Researcher: How does a nanobody grip a largely helical surface where leucines and aromatic rings lie among charged lysines? That is the problem posed by this site on the mRNA interferase YafQ from Chlamydiota.

The target sequence is MLKPKNTKQFKKDLKKYEHNKLILKELYLVIAYLLNEQVLPNQYRDHALLGNWQGRRECHIKNDTLLIYKLLPEERAIRFERIGSHSEVLNM

The starting nanobody is QLQLVESGGGLVQAGGSLRLSCTASGSTDFMGWFRQGPGKEREFVAYIDVKDGSTYYADSVKGRFTISRDNAKNTLYLQMNSLKSEDTAVYYCAATYISDDISAVWGKGTRVTVSS

The two are predicted to dock like this:
Amino acid sequence: MLKPKNTKQFKKDLKKYEHNKLILKELYLVIAYLLNEQVLPNQYRDHALLGNWQGRRECHIKNDTLLIYKLLPEERAIRFERIGSHSEVLNM
Amino acid sequence: QLQLVESGGGLVQAGGSLRLSCTASGSTDFMGWFRQGPGKEREFVAYIDVKDGSTYYADSVKGRFTISRDNAKNTLYLQMNSLKSEDTAVYYCAATYISDDISAVWGKGTRVTVSS
Repeated sequence: MLKPKNTKQFKKDLKKYEHNKLILKELYLVIAYLLNEQVLPNQYRDHALLGNWQGRRECHIKNDTLLIYKLLPEERAIRFERIGSHSEVLNM
Repeated sequence: QLQLVESGGGLVQAGGSLRLSCTASGSTDFMGWFRQGPGKEREFVAYIDVKDGSTYYADSVKGRFTISRDNAKNTLYLQMNSLKSEDTAVYYCAATYISDDISAVWGKGTRVTVSS
């Protein structure tokens, strides 16, 4: 299984959701798939990002909430970088 | 470090029942079960929110499997009823824990074989 890594910004983003059980539920399920190197179900619309975000991937946790992450294959790790609305995590 | 120990796997006839257990060495936020059948990808089975007891199931197991937790023993259960040959798999316990970081812990799996 992949080793999880969290950025400081991701931890800060995640605190906004600590009382949002619907988002946390989907997030934990997505993380379980990703750490186990399983293909995410189509509903999460997982895909690679381009341009300034090249090397990152995004998936849709629920509604307008996105998870931004990077696979680190040489370390057998995954780095969670952002969680938030499209404007919060991709507009910058 | 959080550790998960699974037990309860075995051989059972179709239509039968089996109860899986998973003991955690510490606190968790969510616990659940995944499974991997022969020649198949690992798939979600069920999970439970440890704090409020909310449960969630894959469609393939709804009405047949029940996830529950004994807080005093820090133990997760999966009661599997009306078993089918399609339920044959290695069942993995999983826990997700958020402290300073997202952490996830996986068991080594317990084998369930459903014979016709």

Modeller: All structures and binding changes here are computed, with nothing measured. Numbering runs sequentially along each chain, without an antibody scheme.

Researcher: What does valine in place of the nanobody's Thr96 do?

Modeller: Thr96 rests against target Tyr28. The change is predicted to be harmless, with no clear gain. Valine only grazes target Ile31, which binder Ile102 stops touching. The starting design remains our reference, the best so far and the basis for each new mutant.

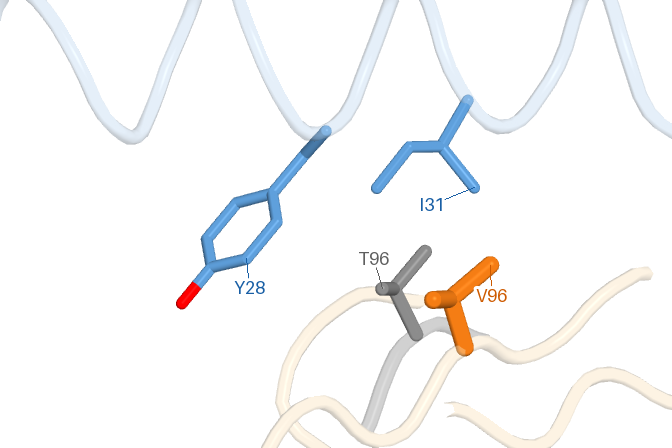
Valine in place of Thr96 near target Tyr28 and Ile31, with the old side chain gray, the new one orange and target residues blue. Throughout, dashed lines are the polar contacts of just the one model drawn; the discussion ignores those that don't recur across predictions.

Researcher: And valine in place of Tyr47, with serine in place of Asp100?

Modeller: Tyr47 lies against target Lys25 and Leu29 and hydrogen-bonds to that lysine's backbone, while Asp100 brushes target Lys11. Predicted affinity is much higher, making this the reference. Valine still meets Lys25, serine brushes Lys11, and binder Ile98 gains target Leu27. Less bulk may let the surfaces settle together, but neither change can be credited alone.

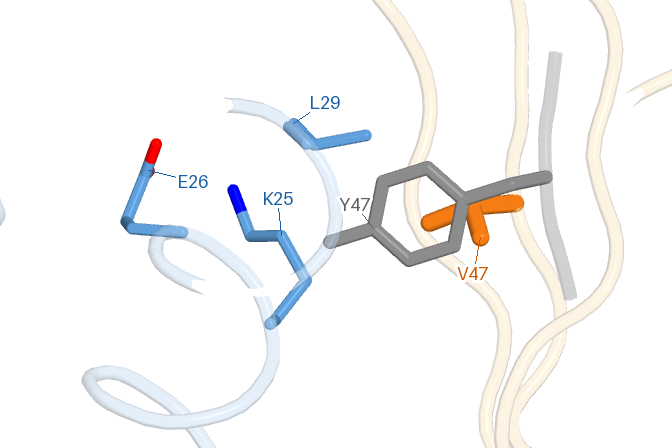
Valine in place of Tyr47, beside target Lys25, Glu26 and Leu29.

Researcher: What about tryptophan in place of Asp29 and methionine in place of Ser54?

Modeller: Asp29 touches and hydrogen-bonds to target Tyr28, and Ser54 grazes target Lys21. The calculation disfavors this mutant. Tryptophan hardly reaches target Leu24, methionine finds no lasting partner, and binder Ile102 loses target Phe10. A hydrogen bond seems to be traded for very little packing.

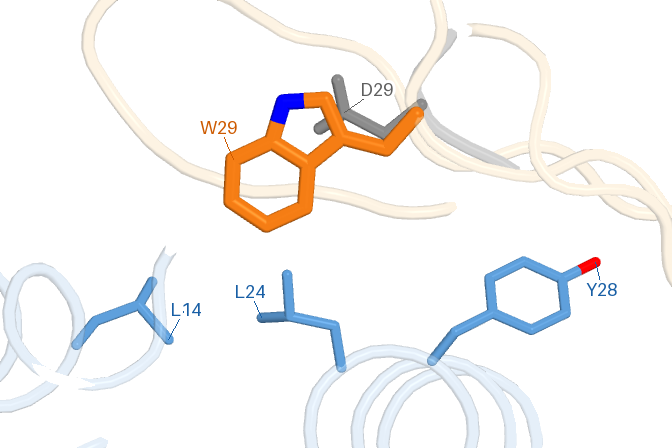
Tryptophan in place of Asp29, with target Leu14, Leu24 and Tyr28.

Researcher: Tryptophan in place of Ser99?

Modeller: Ser99 has no consistent contact with the target. This mutant is predicted to bind more tightly and becomes the reference. The indole lies against target Leu14, Glu18 and Leu24, probably burying enough surface to outweigh losing the hydrogen bond from binder Asp29 to target Tyr28.

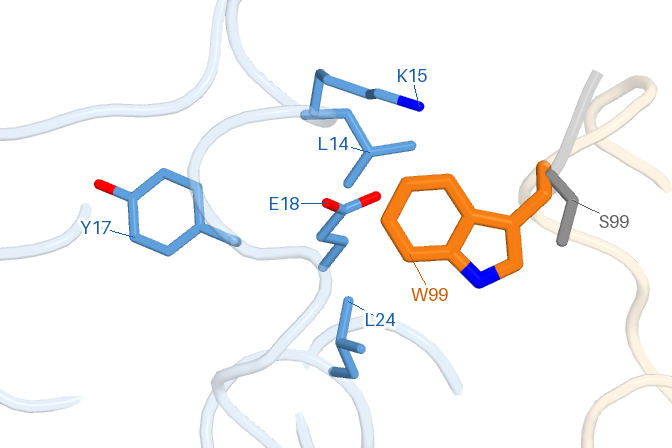
Tryptophan in place of Ser99, with target Leu14, Glu18 and Leu24.

Researcher: Phenylalanine in place of Ala104?

Modeller: Ala104 sits against target Leu35. Predicted affinity is lower. The ring adds target Tyr28 and Ala32, but binder Trp106 loses its hydrogen bond to that alanine's backbone, and binder Glu41 leaves target Val39. The extra bulk may displace its neighbors.

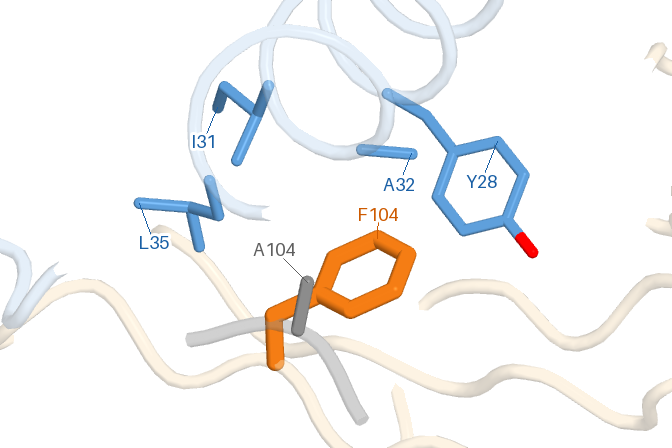
Phenylalanine in place of Ala104, near target Tyr28, Ala32 and Leu35.

Researcher: How about glutamate in place of Asp29, together with valine in place of Thr96?

Modeller: In this reference Asp29 has no stable partner, and Thr96 touches target Tyr28. The pair is predicted to be helpful and is carried forward. Glutamate also lacks a partner, while valine nestles among target Tyr28, Ile31 and Ala32. That nonpolar fit is a plausible reason, but valine alone is neutral in the starting design, so glutamate or the intervening changes may matter.

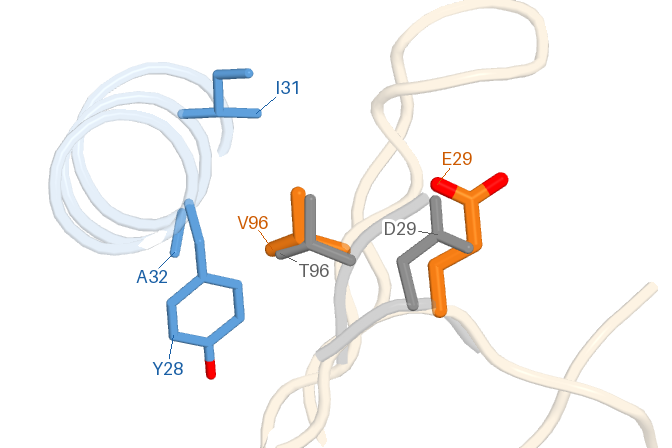
Valine in place of Thr96 and glutamate in place of Asp29, with target Tyr28, Ile31 and Ala32.

Researcher: Glutamine in place of Tyr56?

Modeller: Tyr56 leans on target Leu22 and Lys25. The mutant is predicted to bind far more weakly. Glutamine keeps Lys25 and hydrogen-bonds to target Glu26, but loses Leu22, and binder Phe34 leaves target Leu29. A new polar bond apparently cannot replace a ring covering leucine and the lysine's carbon chain.

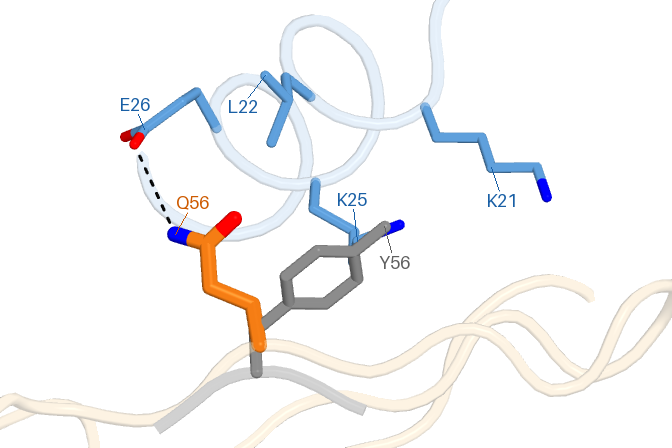
Glutamine in place of Tyr56, near target Leu22, Lys25 and Glu26.

Researcher: What of leucine in place of Met31 and glutamine in place of Val47?

Modeller: Met31 skims target Tyr28, and Val47 now rests on it. Predicted affinity is essentially unchanged, so the reference stands. Leucine makes no persistent contact, and glutamine meets target Lys25. Gains and losses elsewhere may cancel.

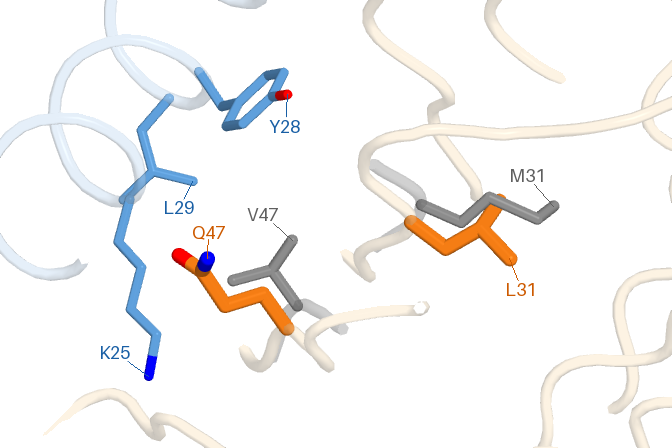
Glutamine in place of Val47 and leucine in place of Met31, with target Lys25, Tyr28 and Leu29.

Researcher: Isoleucine in place of Asp101, plus proline in place of Ser103?

Modeller: Asp101 forms a salt bridge with target Lys11, while Ser103 lightly touches target Pro4, Ile31 and Leu35. The pair is strongly disfavored by the calculation. No reliable binding arrangement emerges, so new contacts cannot be assigned. Losing the charge pair, constraining the loop with proline, or both could be responsible.

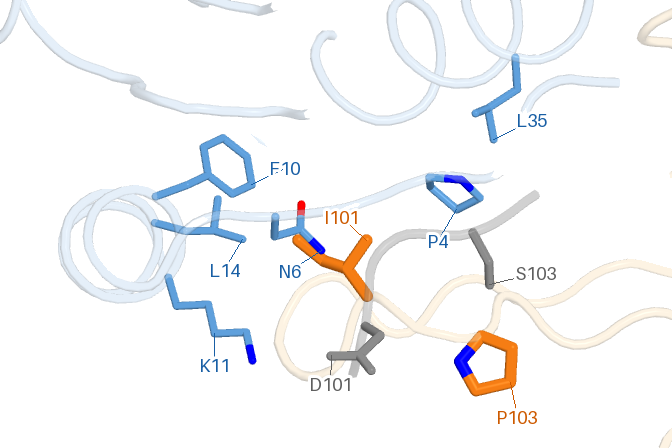
Isoleucine in place of Asp101 and proline in place of Ser103, with target Pro4, Lys11 and Leu35.

Researcher: And tyrosine in place of Val47, with glutamate in place of Ile102?

Modeller: Val47 contacts target Tyr28. Ile102 sits among target Asn6, Phe10, Ile31 and Phe80, with a backbone hydrogen bond to that asparagine. Predicted affinity is far lower, and the nanobody's placement becomes uncertain. Burying a carboxylate in that oily pocket is probably costly, though the restored tyrosine may contribute.

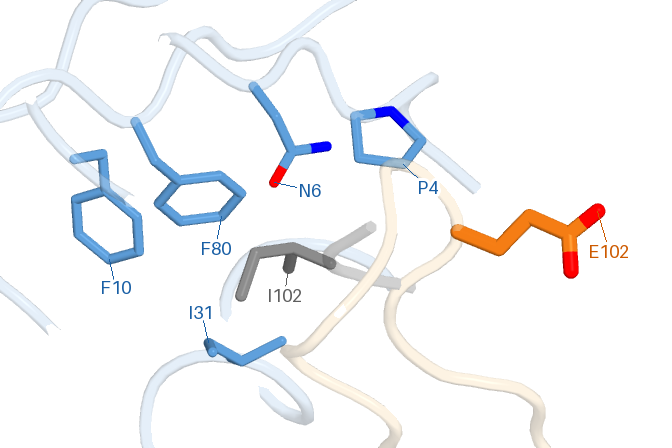
Glutamate in place of Ile102, laid onto the earlier design's pose, with target Asn6, Phe10, Ile31 and Phe80.

Researcher: Aspartate in place of Ser54 and glutamate in place of Tyr56?

Modeller: Ser54 hydrogen-bonds to target Lys21, and Tyr56 covers target Leu22 and Lys25. Together the changes are predicted to be harmful. Both acids form salt bridges with Lys25, but the Leu22 contact disappears. Exposed charge pairs compete with water and may not repay the lost ring.

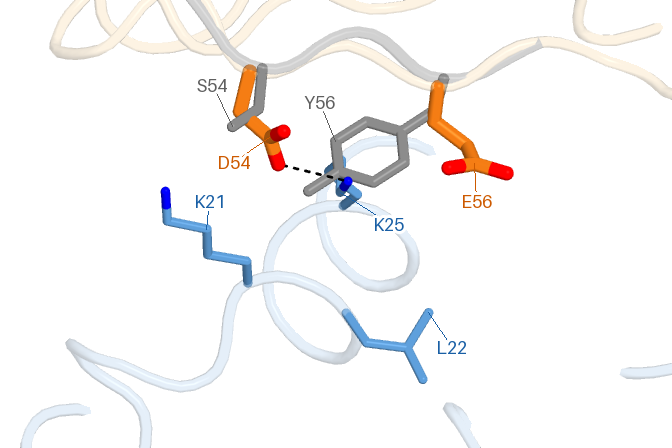
Glutamate in place of Tyr56 and aspartate in place of Ser54, near target Lys21, Leu22 and Lys25.

Researcher: Aspartate in place of Gly32?

Modeller: Gly32 makes a backbone hydrogen bond with target Tyr28. Much weaker binding is predicted. The nanobody shifts, aspartate only skims target Tyr28 and Asn36, and binder Phe34 loses target Leu29, Ala32 and Tyr33. There seems to be little room for a side chain here.

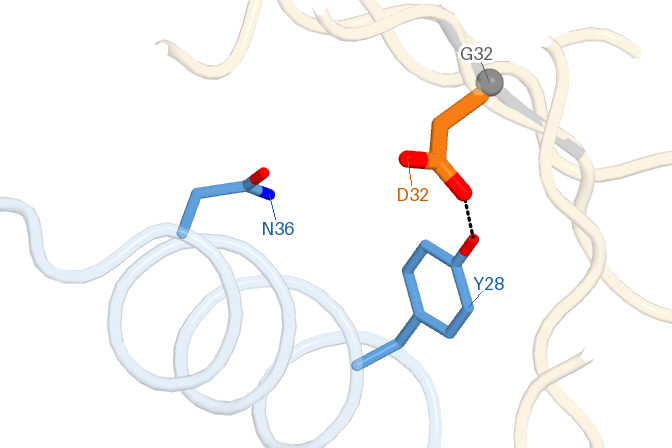
Aspartate in place of Gly32, with the old binder laid onto the new pose beside target Tyr28 and Asn36.

Researcher: Tyrosine in place of Gly32?

Modeller: The starting point is the same glycine bonded to target Tyr28. The calculation strongly disfavors this mutant too. Tyrosine touches target Tyr28 and Leu29 and hydrogen-bonds to the target backbone at Lys25 and Leu29, yet binder Arg42, Phe44 and Tyr56 lose contacts. Both replacements suggest that glycine allows a close approach.

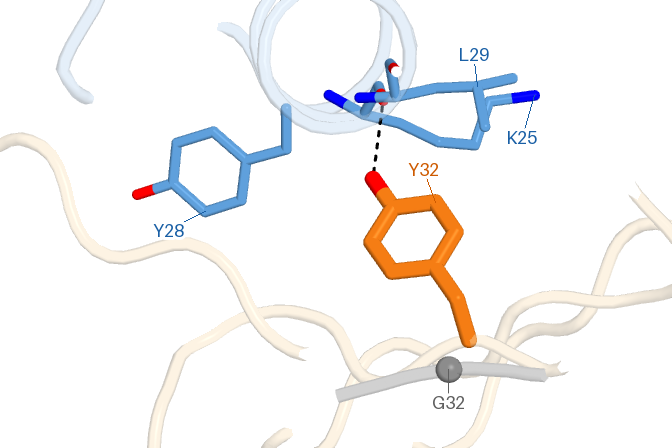
Tyrosine in place of Gly32, near target Lys25, Tyr28 and Leu29.

Researcher: What about arginine in place of Phe30 and phenylalanine in place of Trp99?

Modeller: Phe30 lies on target Tyr28, and Trp99 on target Leu14, Glu18 and Leu24. The mutant is predicted to bind more weakly. Both new residues keep those partners, and arginine adds Leu24, so the contacts do not explain the decline.

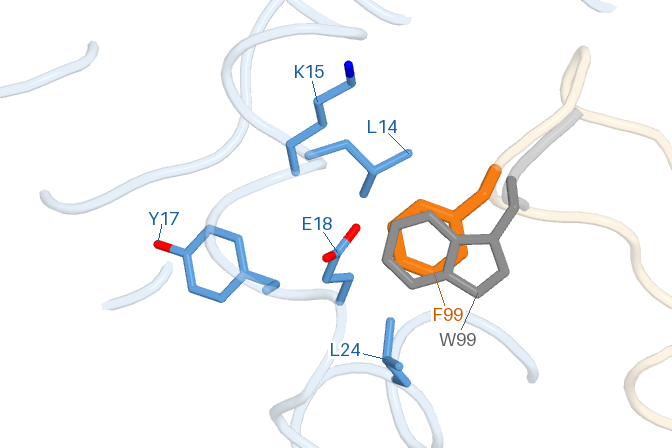
Phenylalanine in place of Trp99, with target Leu14, Glu18 and Leu24.

Researcher: Glutamate in place of Asp52, with leucine in place of Val96?

Modeller: Asp52 forms a salt bridge with target Lys21, and Val96 meets target Tyr28, Ile31 and Ala32. The calculation is roughly indifferent, and the reference stays. Glutamate preserves the bridge, and leucine keeps Tyr28 and Ala32. Conserved chemistry probably cushions some contact losses nearby.

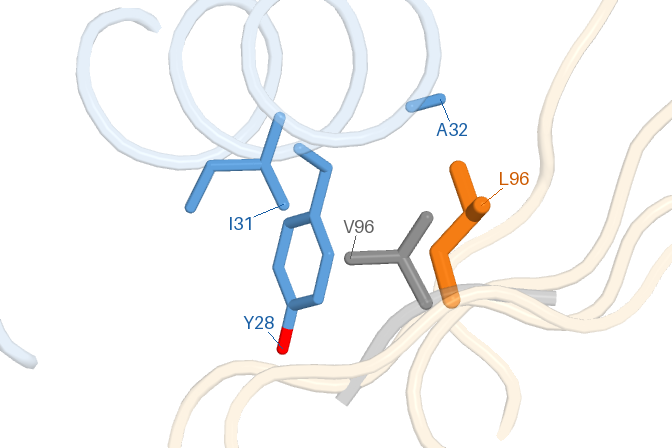
Leucine in place of Val96, beside target Tyr28, Ile31 and Ala32.

Researcher: Tyrosine in place of Phe30?

Modeller: Phe30 rests against target Tyr28. The change is predicted to be about neutral and is not kept. Tyrosine makes the same contact, its hydroxyl apparently adding little.

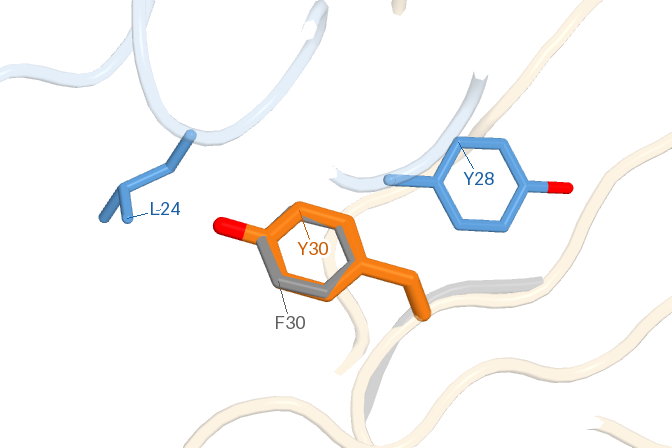
Tyrosine in place of Phe30, near target Leu24 and Tyr28.

Researcher: Which design is best overall?

Modeller: The one carrying Glu29, Val47, Val96, Trp99 and Ser100. Its predicted affinity is far higher than the starting nanobody's, and its interface is modelled confidently.

Its sequence is QLQLVESGGGLVQAGGSLRLSCTASGSTEFMGWFRQGPGKEREFVAVIDVKDGSTYYADSVKGRFTISRDNAKNTLYLQMNSLKSEDTAVYYCAAVYIWSDISAVWGKGTRVTVSS

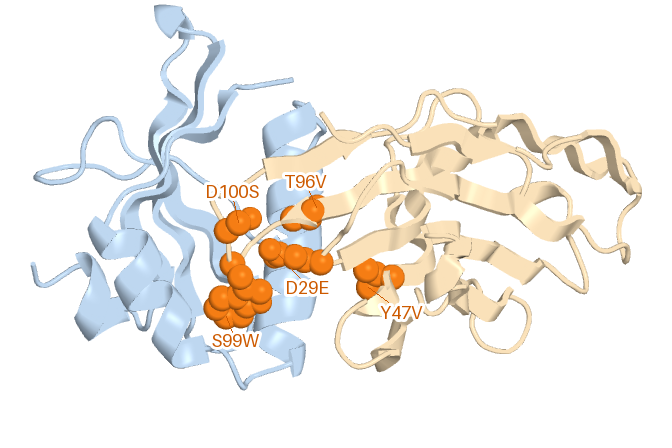
The whole final complex, with the target pale blue, the binder pale orange and side chains that differ from the start as orange spheres.

Researcher: So what does this target want from a binder?

Modeller: The predictions favor nonpolar cover for the target helix around Tyr28, Leu29 and Ala32, supplied by binder Phe30, Phe34, Phe44, Trp106 and an aliphatic residue at 96. They also favor tryptophan at binder position 99 against target Leu14 and Leu24, tyrosine at 56 over target Leu22 and Lys25, and probably isoleucine at 102 beside target Phe10. Acids at binder positions 52 and 101 pair with target Lys21 and Lys11.

Elsewhere on the binder, the calculation prefers small residues: glycine at 32, alanine at 104 and, judging only from paired changes, something smaller than tyrosine at 47. It argues against crowding those positions or trading ring packing for polar bonds and, less certainly, against charge at 102 or proline at 103.